# Nanobody substitutions against a bacterial DUF503 protein

A lone phenylalanine, on a strand beside a proline-containing loop, marks the binding site on this bacterial DUF503 domain-containing protein. The site also includes a helix end, the following loop, and a strand mixing charged and hydrophobic side chains.

Target sequence: MIVGVQIELFLPACQNLKEKRAIVKSLIAKLRSRFNVSAAEVAYYEQWQRTVLGIAAVANEMSFLQQEMQAVVRFVENHPDAELIRVDTEYYE

Starting nanobody: QVQLVESGGALVQPGGSLRLSCAASGFSFSNFNVNWYRQAPGKEREWVAAIKYFRGFTTYEDSVKGRFTISRDDARNTVYLQMNSLKPEDTAVYYCAARRVALNNGSPDPDTSIHWGQGTQVTVSS

Computed backbone of the complex, before any changes:
């Protein structure tokens, strides 16, 4: 079983592309380190205040994937420099 | 129709205080992240403070930390910016901006565009 999540973020305080890329790189590294997930920026590469993170996981129990993705979204919500715009989740059995 | 109206801007002396309000109509703030911005004449708009829908987390630009407090009252559908120890460099038009959070997008095309108020003038001078 596989889950894909796209998390669209707004970065209200971000003032340039260098700051944005540092925040995104840090988020991706923390996601990979704290969860058993693959993570990457998948849209808005050249916008200072906007990004989409793509996150994927595989497991043999659906309930485990659901709980882990809830924790991932909560982790991103707790980040002081980022605001959620949209979360899109898709499951593949 | 979604509308945001800022109020509370005034002329004050350095060291003074003001409370700005951002009142919403046509929607509920409960699922929105709200930010305050400001723009001084001849300068780019800059971010001031944020309050998230999630747990009401607040963040502040470094120059206003400890002086400004953002808060929300969802029952009154209003966000506030309490500004204390005001300085001449705080002189600007203050704008509130709201954006809805779309969780689990099974619904067709929820509006996640940013909504701006018209602004309220804050002037800090002797």
């Amino acid at each position: 079983m596989i889950v894909g999540v796209q998390i669209e973020l707004f970065l209200p305080a971000c003032q340039n592309l260098k700051e944005k890329r540092a925040i995104v790189k840090s988020l991706i590294a923390k996601l990979r380190s704290r969860f058993n997930v693959s993570a990457a920026e998948v849209a808005y590469y050249e916008q200072w205040q906007r990004t989409v993170l793509g996150i994927a996981a595989v497991a043999n129990e659906m309930s485990f994937l659901q709980q882990e993705m809830q924790a991932v979204v909560r982790f991103v919500e707790n980040h002081p420099d980022a605001e959620l715009i949209r979360v899109d989740t898709e499951y593949y059995e | 129709q979604v509308q945001l109206v800022e109020s509370g801007g005034a002329l004050v002396q350095p060291g003074g205080s003001l409370r700005l309000s951002c009142a919403a109509s046509g929607f509920s703030f409960s699922n929105f992240n709200v930010n305050w911005y400001r723009q001084a004449p001849g300068k780019e708009r800059e971010w001031v403070a944020a309050i998230k829908y999630f747990r009401g987390f607040t963040t502040y630009e470094d120059s206003v930390k400890g002086r400004f407090t953002i808060s929300r009252d969802d029952a009154r559908n209003t966000v506030y910016l309490q500004m204390n120890s005001l300085k001449p460099e705080d002189t600007a038009v203050y704008y509130c901006a709201a954006r809805r959070v779309a969780l689990n997008n099974g619904s067709p095309d929820p509006d996640t565009s940013i909504h701006w108020g018209q602004g309220t003038q804050v002037t800090v001078s002797s």

All structures and binding outcomes here are predicted by a model, and none is measured. Numbering is sequential along each chain, not an antibody scheme.

Initially, the nanobody's CDR1 loop meets target Glu83, CDR2 covers the helix end, and CDR3 pairs with the strand around Ile85 and Val87. Each round substitutes nanobody residues in the running best, at first the starting design.

## Alanine 102 to arginine, asparagine 105 to proline

In CDR3, Ala102 makes backbone hydrogen bonds with target Ile85 and Val87 and rests against Arg86, while Asn105 bonds to target Asp88. With arginine and proline, predicted affinity falls sharply, and no reliable pose emerges. Arginine may repel Arg86, or proline may distort the loop.

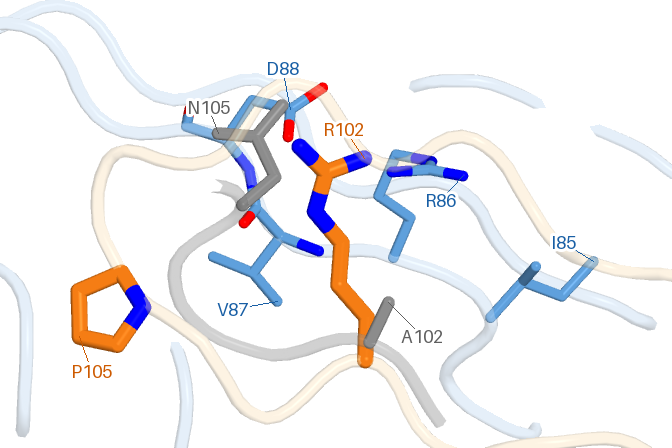
Alanine 102 to arginine and asparagine 105 to proline, overlaid on the earlier pose near target Ile85 to Asp88 (old side chains gray, new orange, target blue). Here and below, any dashes link polar atoms that lie close in one sampled model; the text counts only contacts that most of the models share.

## Asparagine 35 to phenylalanine, phenylalanine 57 to glutamine

Asn35 in CDR1 hydrogen-bonds to target Glu83, and Phe57 in CDR2 lies against target Asn78. The variant scores far below the running best and cannot be placed confidently. Phenylalanine cannot supply the bond to Glu83, though either substitution could be responsible.

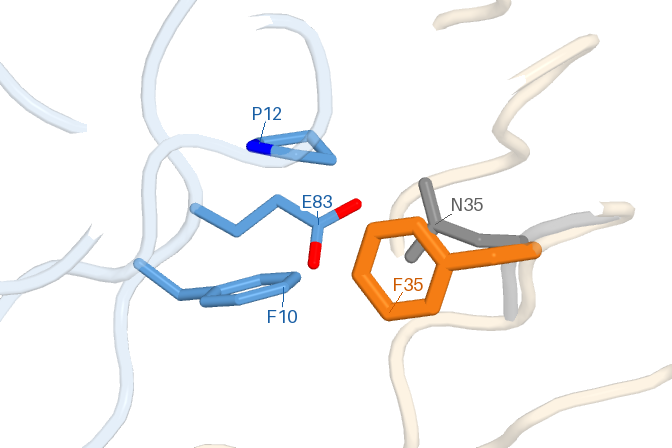
Asparagine 35 to phenylalanine, overlaid on the earlier pose near target Phe10, Pro12 and Glu83.

## Lysine 52 to tryptophan

Lys52 in CDR2 hydrogen-bonds to the target backbone at Glu77, His79 and Ala82. Tryptophan is expected to hurt greatly, leaving the pose uncertain. Lysine's charged tip probably suits the carbonyls exposed where the helix ends, which a bulky ring cannot bridge.

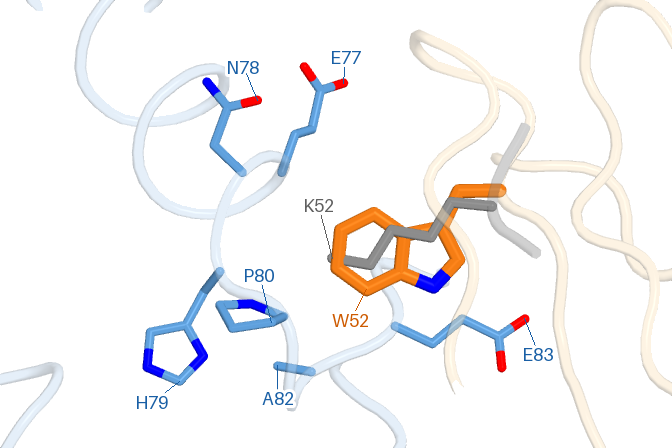
Lysine 52 to tryptophan, near target Glu77, His79 and Ala82.

## Asparagine 35 to lysine, phenylalanine 57 to serine

The partners of target Glu83 and Asn78 change again. Predicted affinity drops steeply, with no dependable pose. Lysine complements Glu83 in charge but may be too long, while serine offers little packing surface.

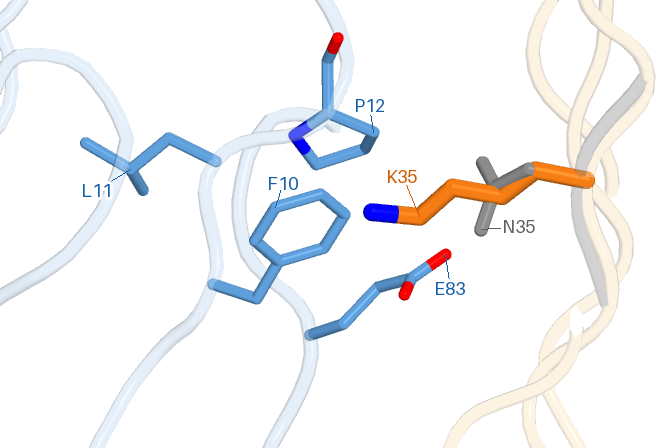
Asparagine 35 to lysine, overlaid on the earlier pose near target Pro12 and Glu83.

## Alanine 102 to lysine

Ala102, paired with the target strand beside Arg86, now changes alone. Lysine scores below the running best. Its placement is unresolved, but a long, positive side chain plausibly sits poorly beside arginine.

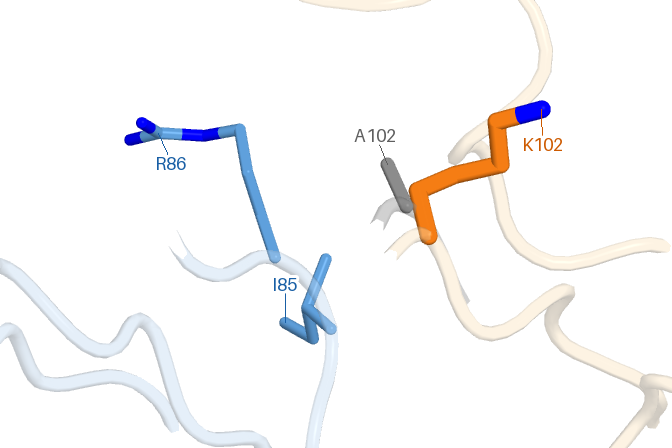
Alanine 102 to lysine, near target Ile85 and Arg86.

## Lysine 52 to alanine, arginine 99 to lysine

Lys52 holds the target's helix end, and Arg99 in CDR3 leans on target Ile85. Together the substitutions are expected to hurt severely, and no clear complex forms. Losing the lysine's hydrogen bonds is a likely cause, though not isolated here.

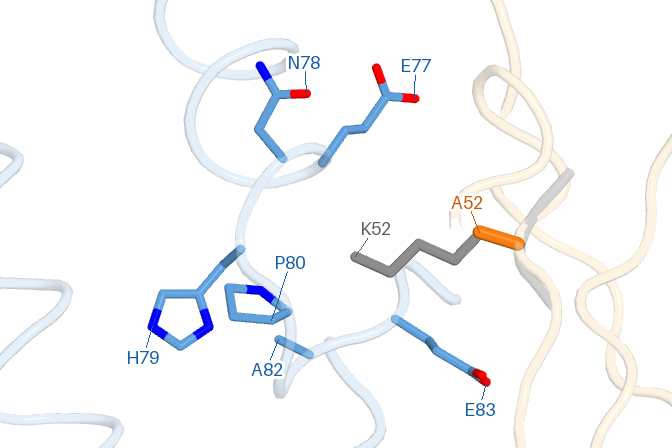
Lysine 52 to alanine, overlaid on the earlier pose near target Glu77, His79 and Ala82.

## Alanine 102 to valine

Ala102 pairs with the target strand but offers Arg86 only a methyl group. With valine, predicted affinity rises, and this variant becomes the running best. The backbone bonds and Arg86 contact persist, and nanobody Ile114 now meets target Phe10. Valine's branched side chain favors an extended backbone, which may steady the pairing.

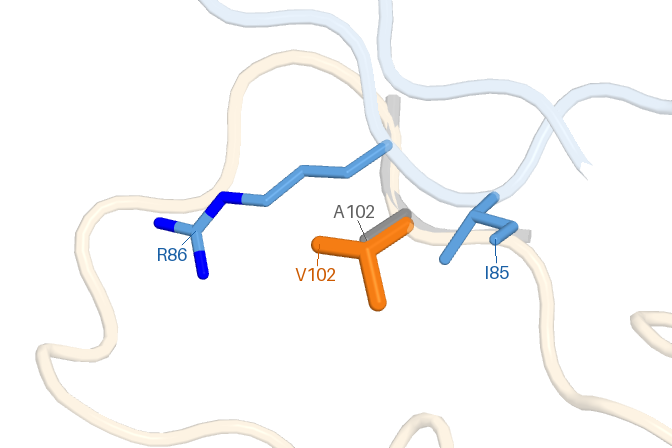
Alanine 102 to valine, near target Ile85 and Arg86.

## Lysine 52 to serine, threonine 112 to aspartate

Lys52 bonds to the target backbone, while Thr112 in CDR3 touches target Ile85. The pair scores far below the running best, without a trustworthy pose. Serine probably lacks the reach, and aspartate would put charge against a hydrophobic residue.

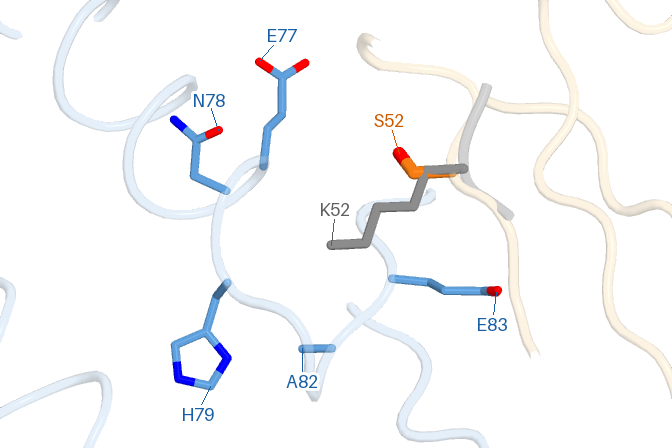
Lysine 52 to serine, near target Glu77, His79 and Ala82.

## Valine 102 to glycine, asparagine 104 to aspartate

Val102 rests on target Arg86, whereas Asn104 only grazes target Val87 and Asp88. Predicted affinity falls. Gly102 keeps the backbone bonds but loses the Arg86 packing, and Asp104 remains peripheral. Nanobody Tyr37 and Ile114 lose contact with target Pro12 and Phe10, respectively. Glycine's flexibility or repulsion from Asp88 could be responsible.

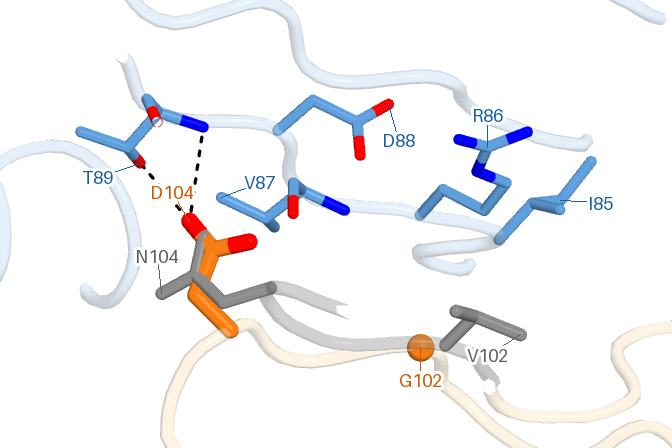
Valine 102 to glycine and asparagine 104 to aspartate, near target Ile85 to Thr89.

## Phenylalanine 57 to leucine

In the running best, Phe57 merely brushes target Asn78. Leucine leaves predicted affinity about level and is not retained. Nanobody Leu57, Phe54 and Arg55 all engage Asn78, but contacts with target Pro12 and Phe10 disappear, perhaps cancelling the gain.

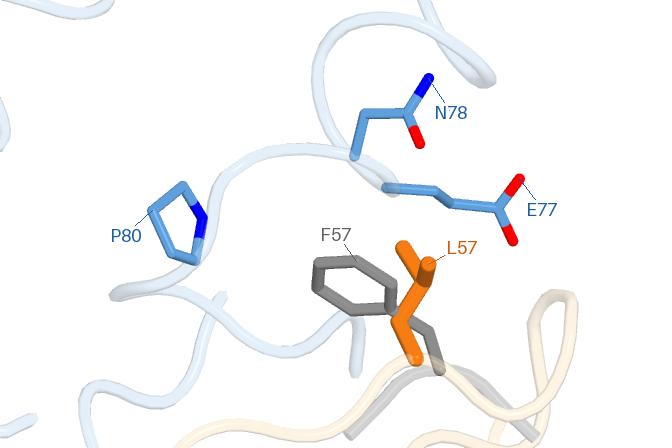
Phenylalanine 57 to leucine, near target Asn78.

## Lysine 52 to serine

Serine alone replaces the lysine bridging target Glu77, His79 and Ala82. A large fall in predicted affinity follows, with no settled pose. A short hydroxyl side chain apparently cannot stand in for the long amine.

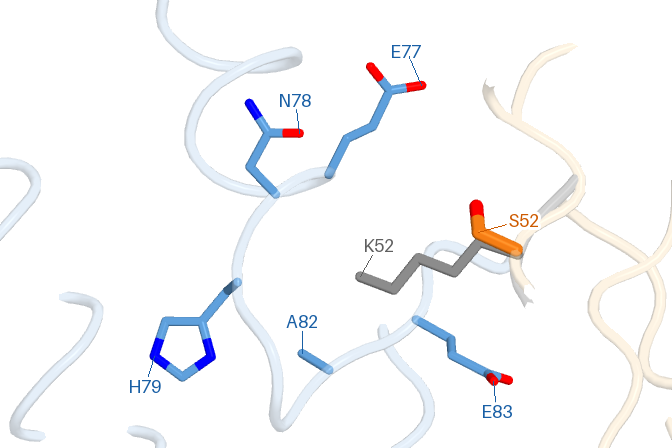
Lysine 52 to serine, overlaid on the earlier pose near target Glu77, His79 and Ala82.

## Asparagine 35 to leucine, isoleucine 114 to tryptophan

Asn35 touches target Pro12 and bonds to Glu83, while Ile114 in CDR3 contacts target Phe10. This variant scores far below the running best and docks uncertainly. Leucine forfeits a hydrogen bond, and tryptophan may crowd Phe10.

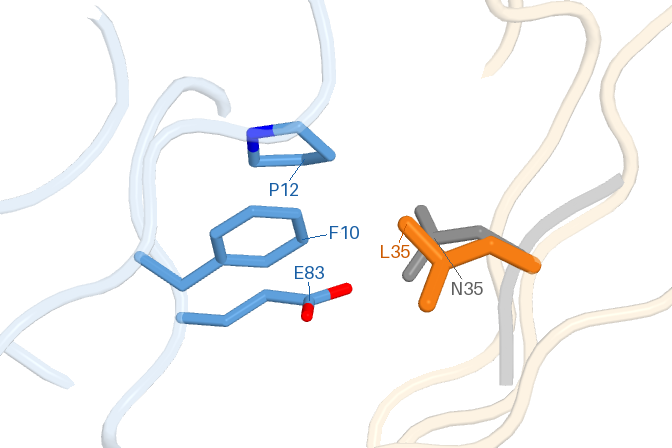
Asparagine 35 to leucine, overlaid on the earlier pose near target Phe10, Pro12 and Glu83.

## Asparagine 33 to tyrosine

Asn33 in CDR1 lies against target Glu83 and bonds to the backbone of Leu84. Tyrosine is expected to hurt badly. It keeps both interactions, packs against Leu84 and bonds to target Glu77, although nanobody Tyr37 loses its bond to target Pro12. These contacts do not explain so large a loss.

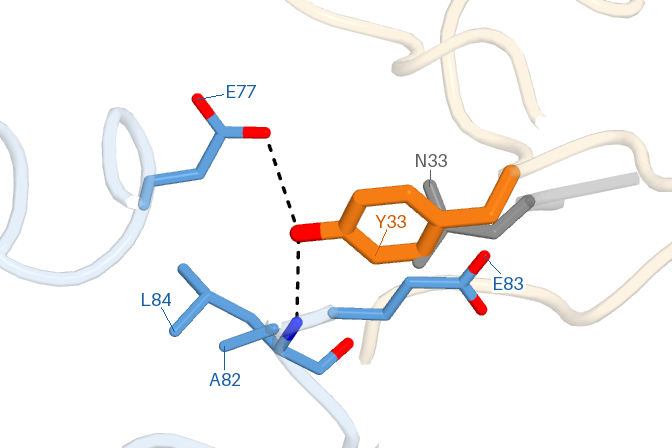
Asparagine 33 to tyrosine, near target Glu77, Glu83 and Leu84.

## Asparagine 35 to arginine, phenylalanine 54 to tyrosine

Asn35 contacts target Pro12 and Glu83, and Phe54 in CDR2 covers target Glu77. The combination scores below the running best. Arg35 meets target Phe10 and forms a salt bridge with Glu83, while Tyr54 adds target Asn78. However, the pose shifts, separating nanobody Thr59 from target Pro80 and breaking Asn33's bond to target Leu84. Accommodating arginine may cost more than its salt bridge returns.

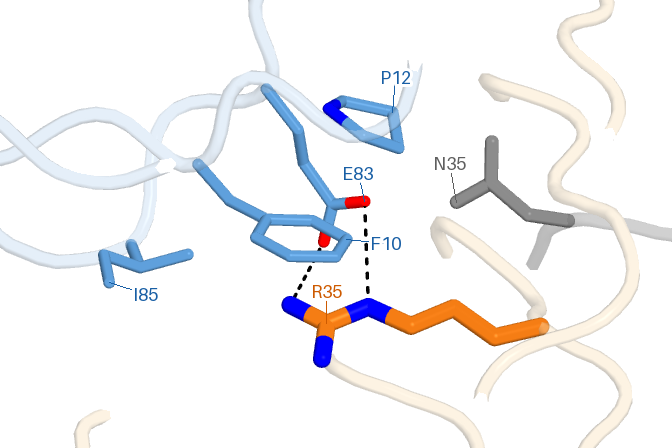
Asparagine 35 to arginine, near target Phe10 and Glu83.

## Isoleucine 114 to leucine

Ile114 sits against target Phe10. Predicted affinity is essentially unchanged, so isoleucine stays. Leucine makes the same contact, suggesting that either hydrophobic shape serves.

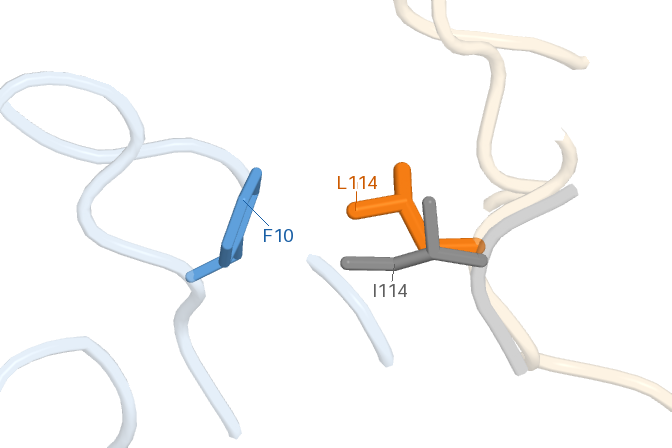
Isoleucine 114 to leucine, near target Phe10.

## Arginine 99 to lysine, leucine 103 to aspartate

Arg99 contacts target Ile85 near the like-charged target Arg50, and Leu103 skims target Leu84 and Val87. Predicted affinity falls heavily, and the pose is unresolved. Aspartate may suit these hydrophobic neighbors poorly, but lysine's share is unknown.

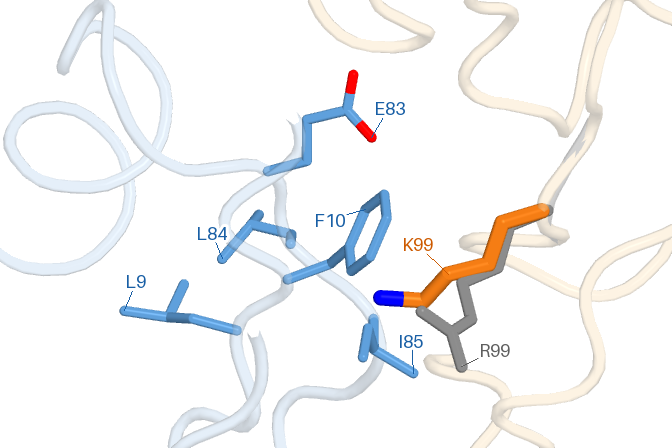
Arginine 99 to lysine, overlaid on the earlier pose near target Phe10 and Ile85.

## Phenylalanine 57 to leucine, proline 110 to aspartate

Phe57 lightly touches target Asn78, and Pro110 in CDR3 rests on target Arg86. This pair scores above the running best, and both are carried forward. Leu57 packs against Asn78, Asp110 scarcely reaches Arg86, and nanobody Asn105 gains contact with target Thr89. Since leucine alone is neutral, the gain probably involves position 110, perhaps through a freer loop.

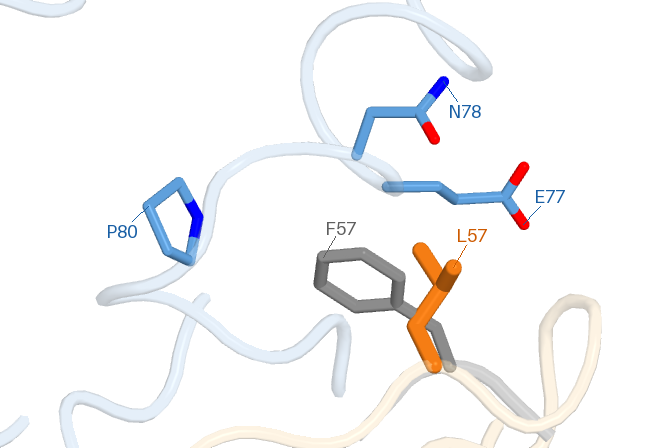
Phenylalanine 57 to leucine, near target Glu77, Asn78 and Pro80.

## Lysine 52 to serine

In the updated running best, Lys52 still bonds to target Glu77, His79 and Ala82. Serine scores far below it. Ser52 makes no stable contact, the pose moves, and nanobody Asn105 loses target Asp88 and Thr89. The lysine thus appears to position even distant parts of the interface.

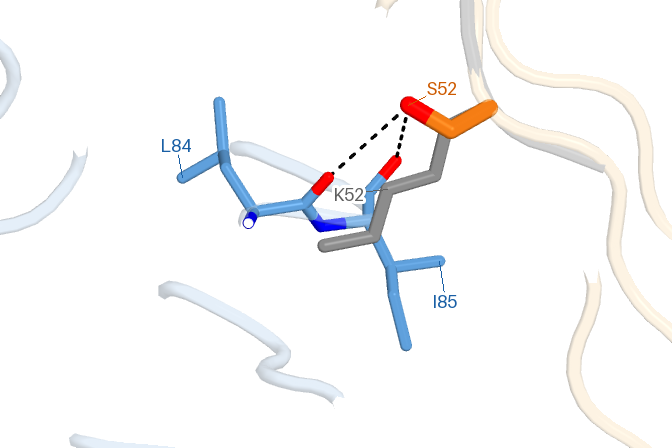
Lysine 52 to serine, with the old binder overlaid on the new pose and target Leu84 and Ile85 drawn.

## Phenylalanine 54 to tyrosine, aspartate 110 to isoleucine

Phe54 lies against target Arg74 and Glu77, while Asp110 hardly contacts target Arg86. Predicted affinity rises, and both substitutions are kept. Tyr54 covers Glu77 and Asn78, whereas Ile110 has no consistent target contact. Tyrosine may better suit this polar helix surface, though neither substitution is tested alone.

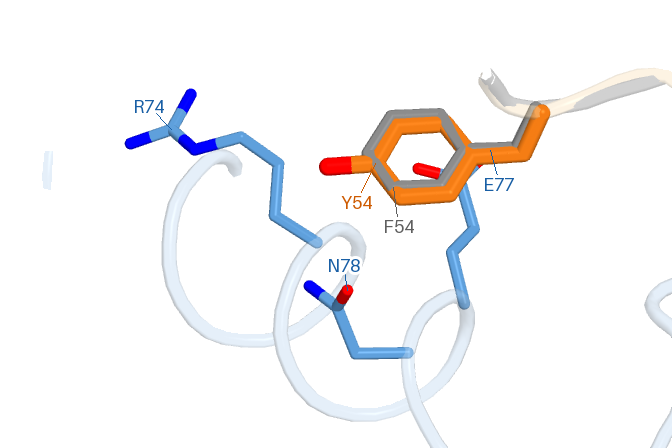
Phenylalanine 54 to tyrosine, near target Arg74, Glu77 and Asn78.

## The final design and the target's preferences

The overall best carries Tyr54, Leu57, Val102 and Ile110. It scores far above the start, with a confidently predicted interface.

Final nanobody: QVQLVESGGALVQPGGSLRLSCAASGFSFSNFNVNWYRQAPGKEREWVAAIKYYRGLTTYEDSVKGRFTISRDDARNTVYLQMNSLKPEDTAVYYCAARRVVLNNGSPDIDTSIHWGQGTQVTVSS

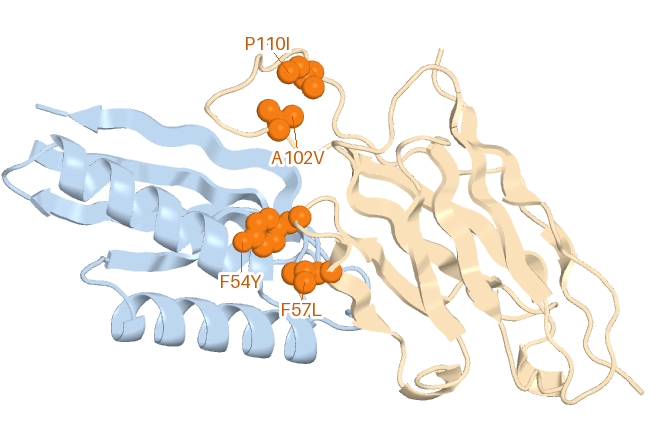
The final complex, with the target pale blue, the nanobody pale orange and side chains differing from the start as orange spheres.

The predictions most clearly favor lysine at nanobody position 52, bonding to the backbone at the target's helix end. They also favor valine at 102, where CDR3 pairs with target Ile85 and Val87. Near target Glu83, compact asparagines are preferred at 33 and 35, although the evidence for 35 comes only from paired substitutions.

Around this core, isoleucine or leucine at 114 suits target Phe10, and leucine or phenylalanine serves at 57. Tyr54 and Ile110 are favored together. The predictions argue against replacing Lys52, enlarging the CDR1 asparagines or placing long positive side chains at 102. More tentatively, they disfavor glycine at 102 and aspartate facing the target strand at 103, 104 or 112.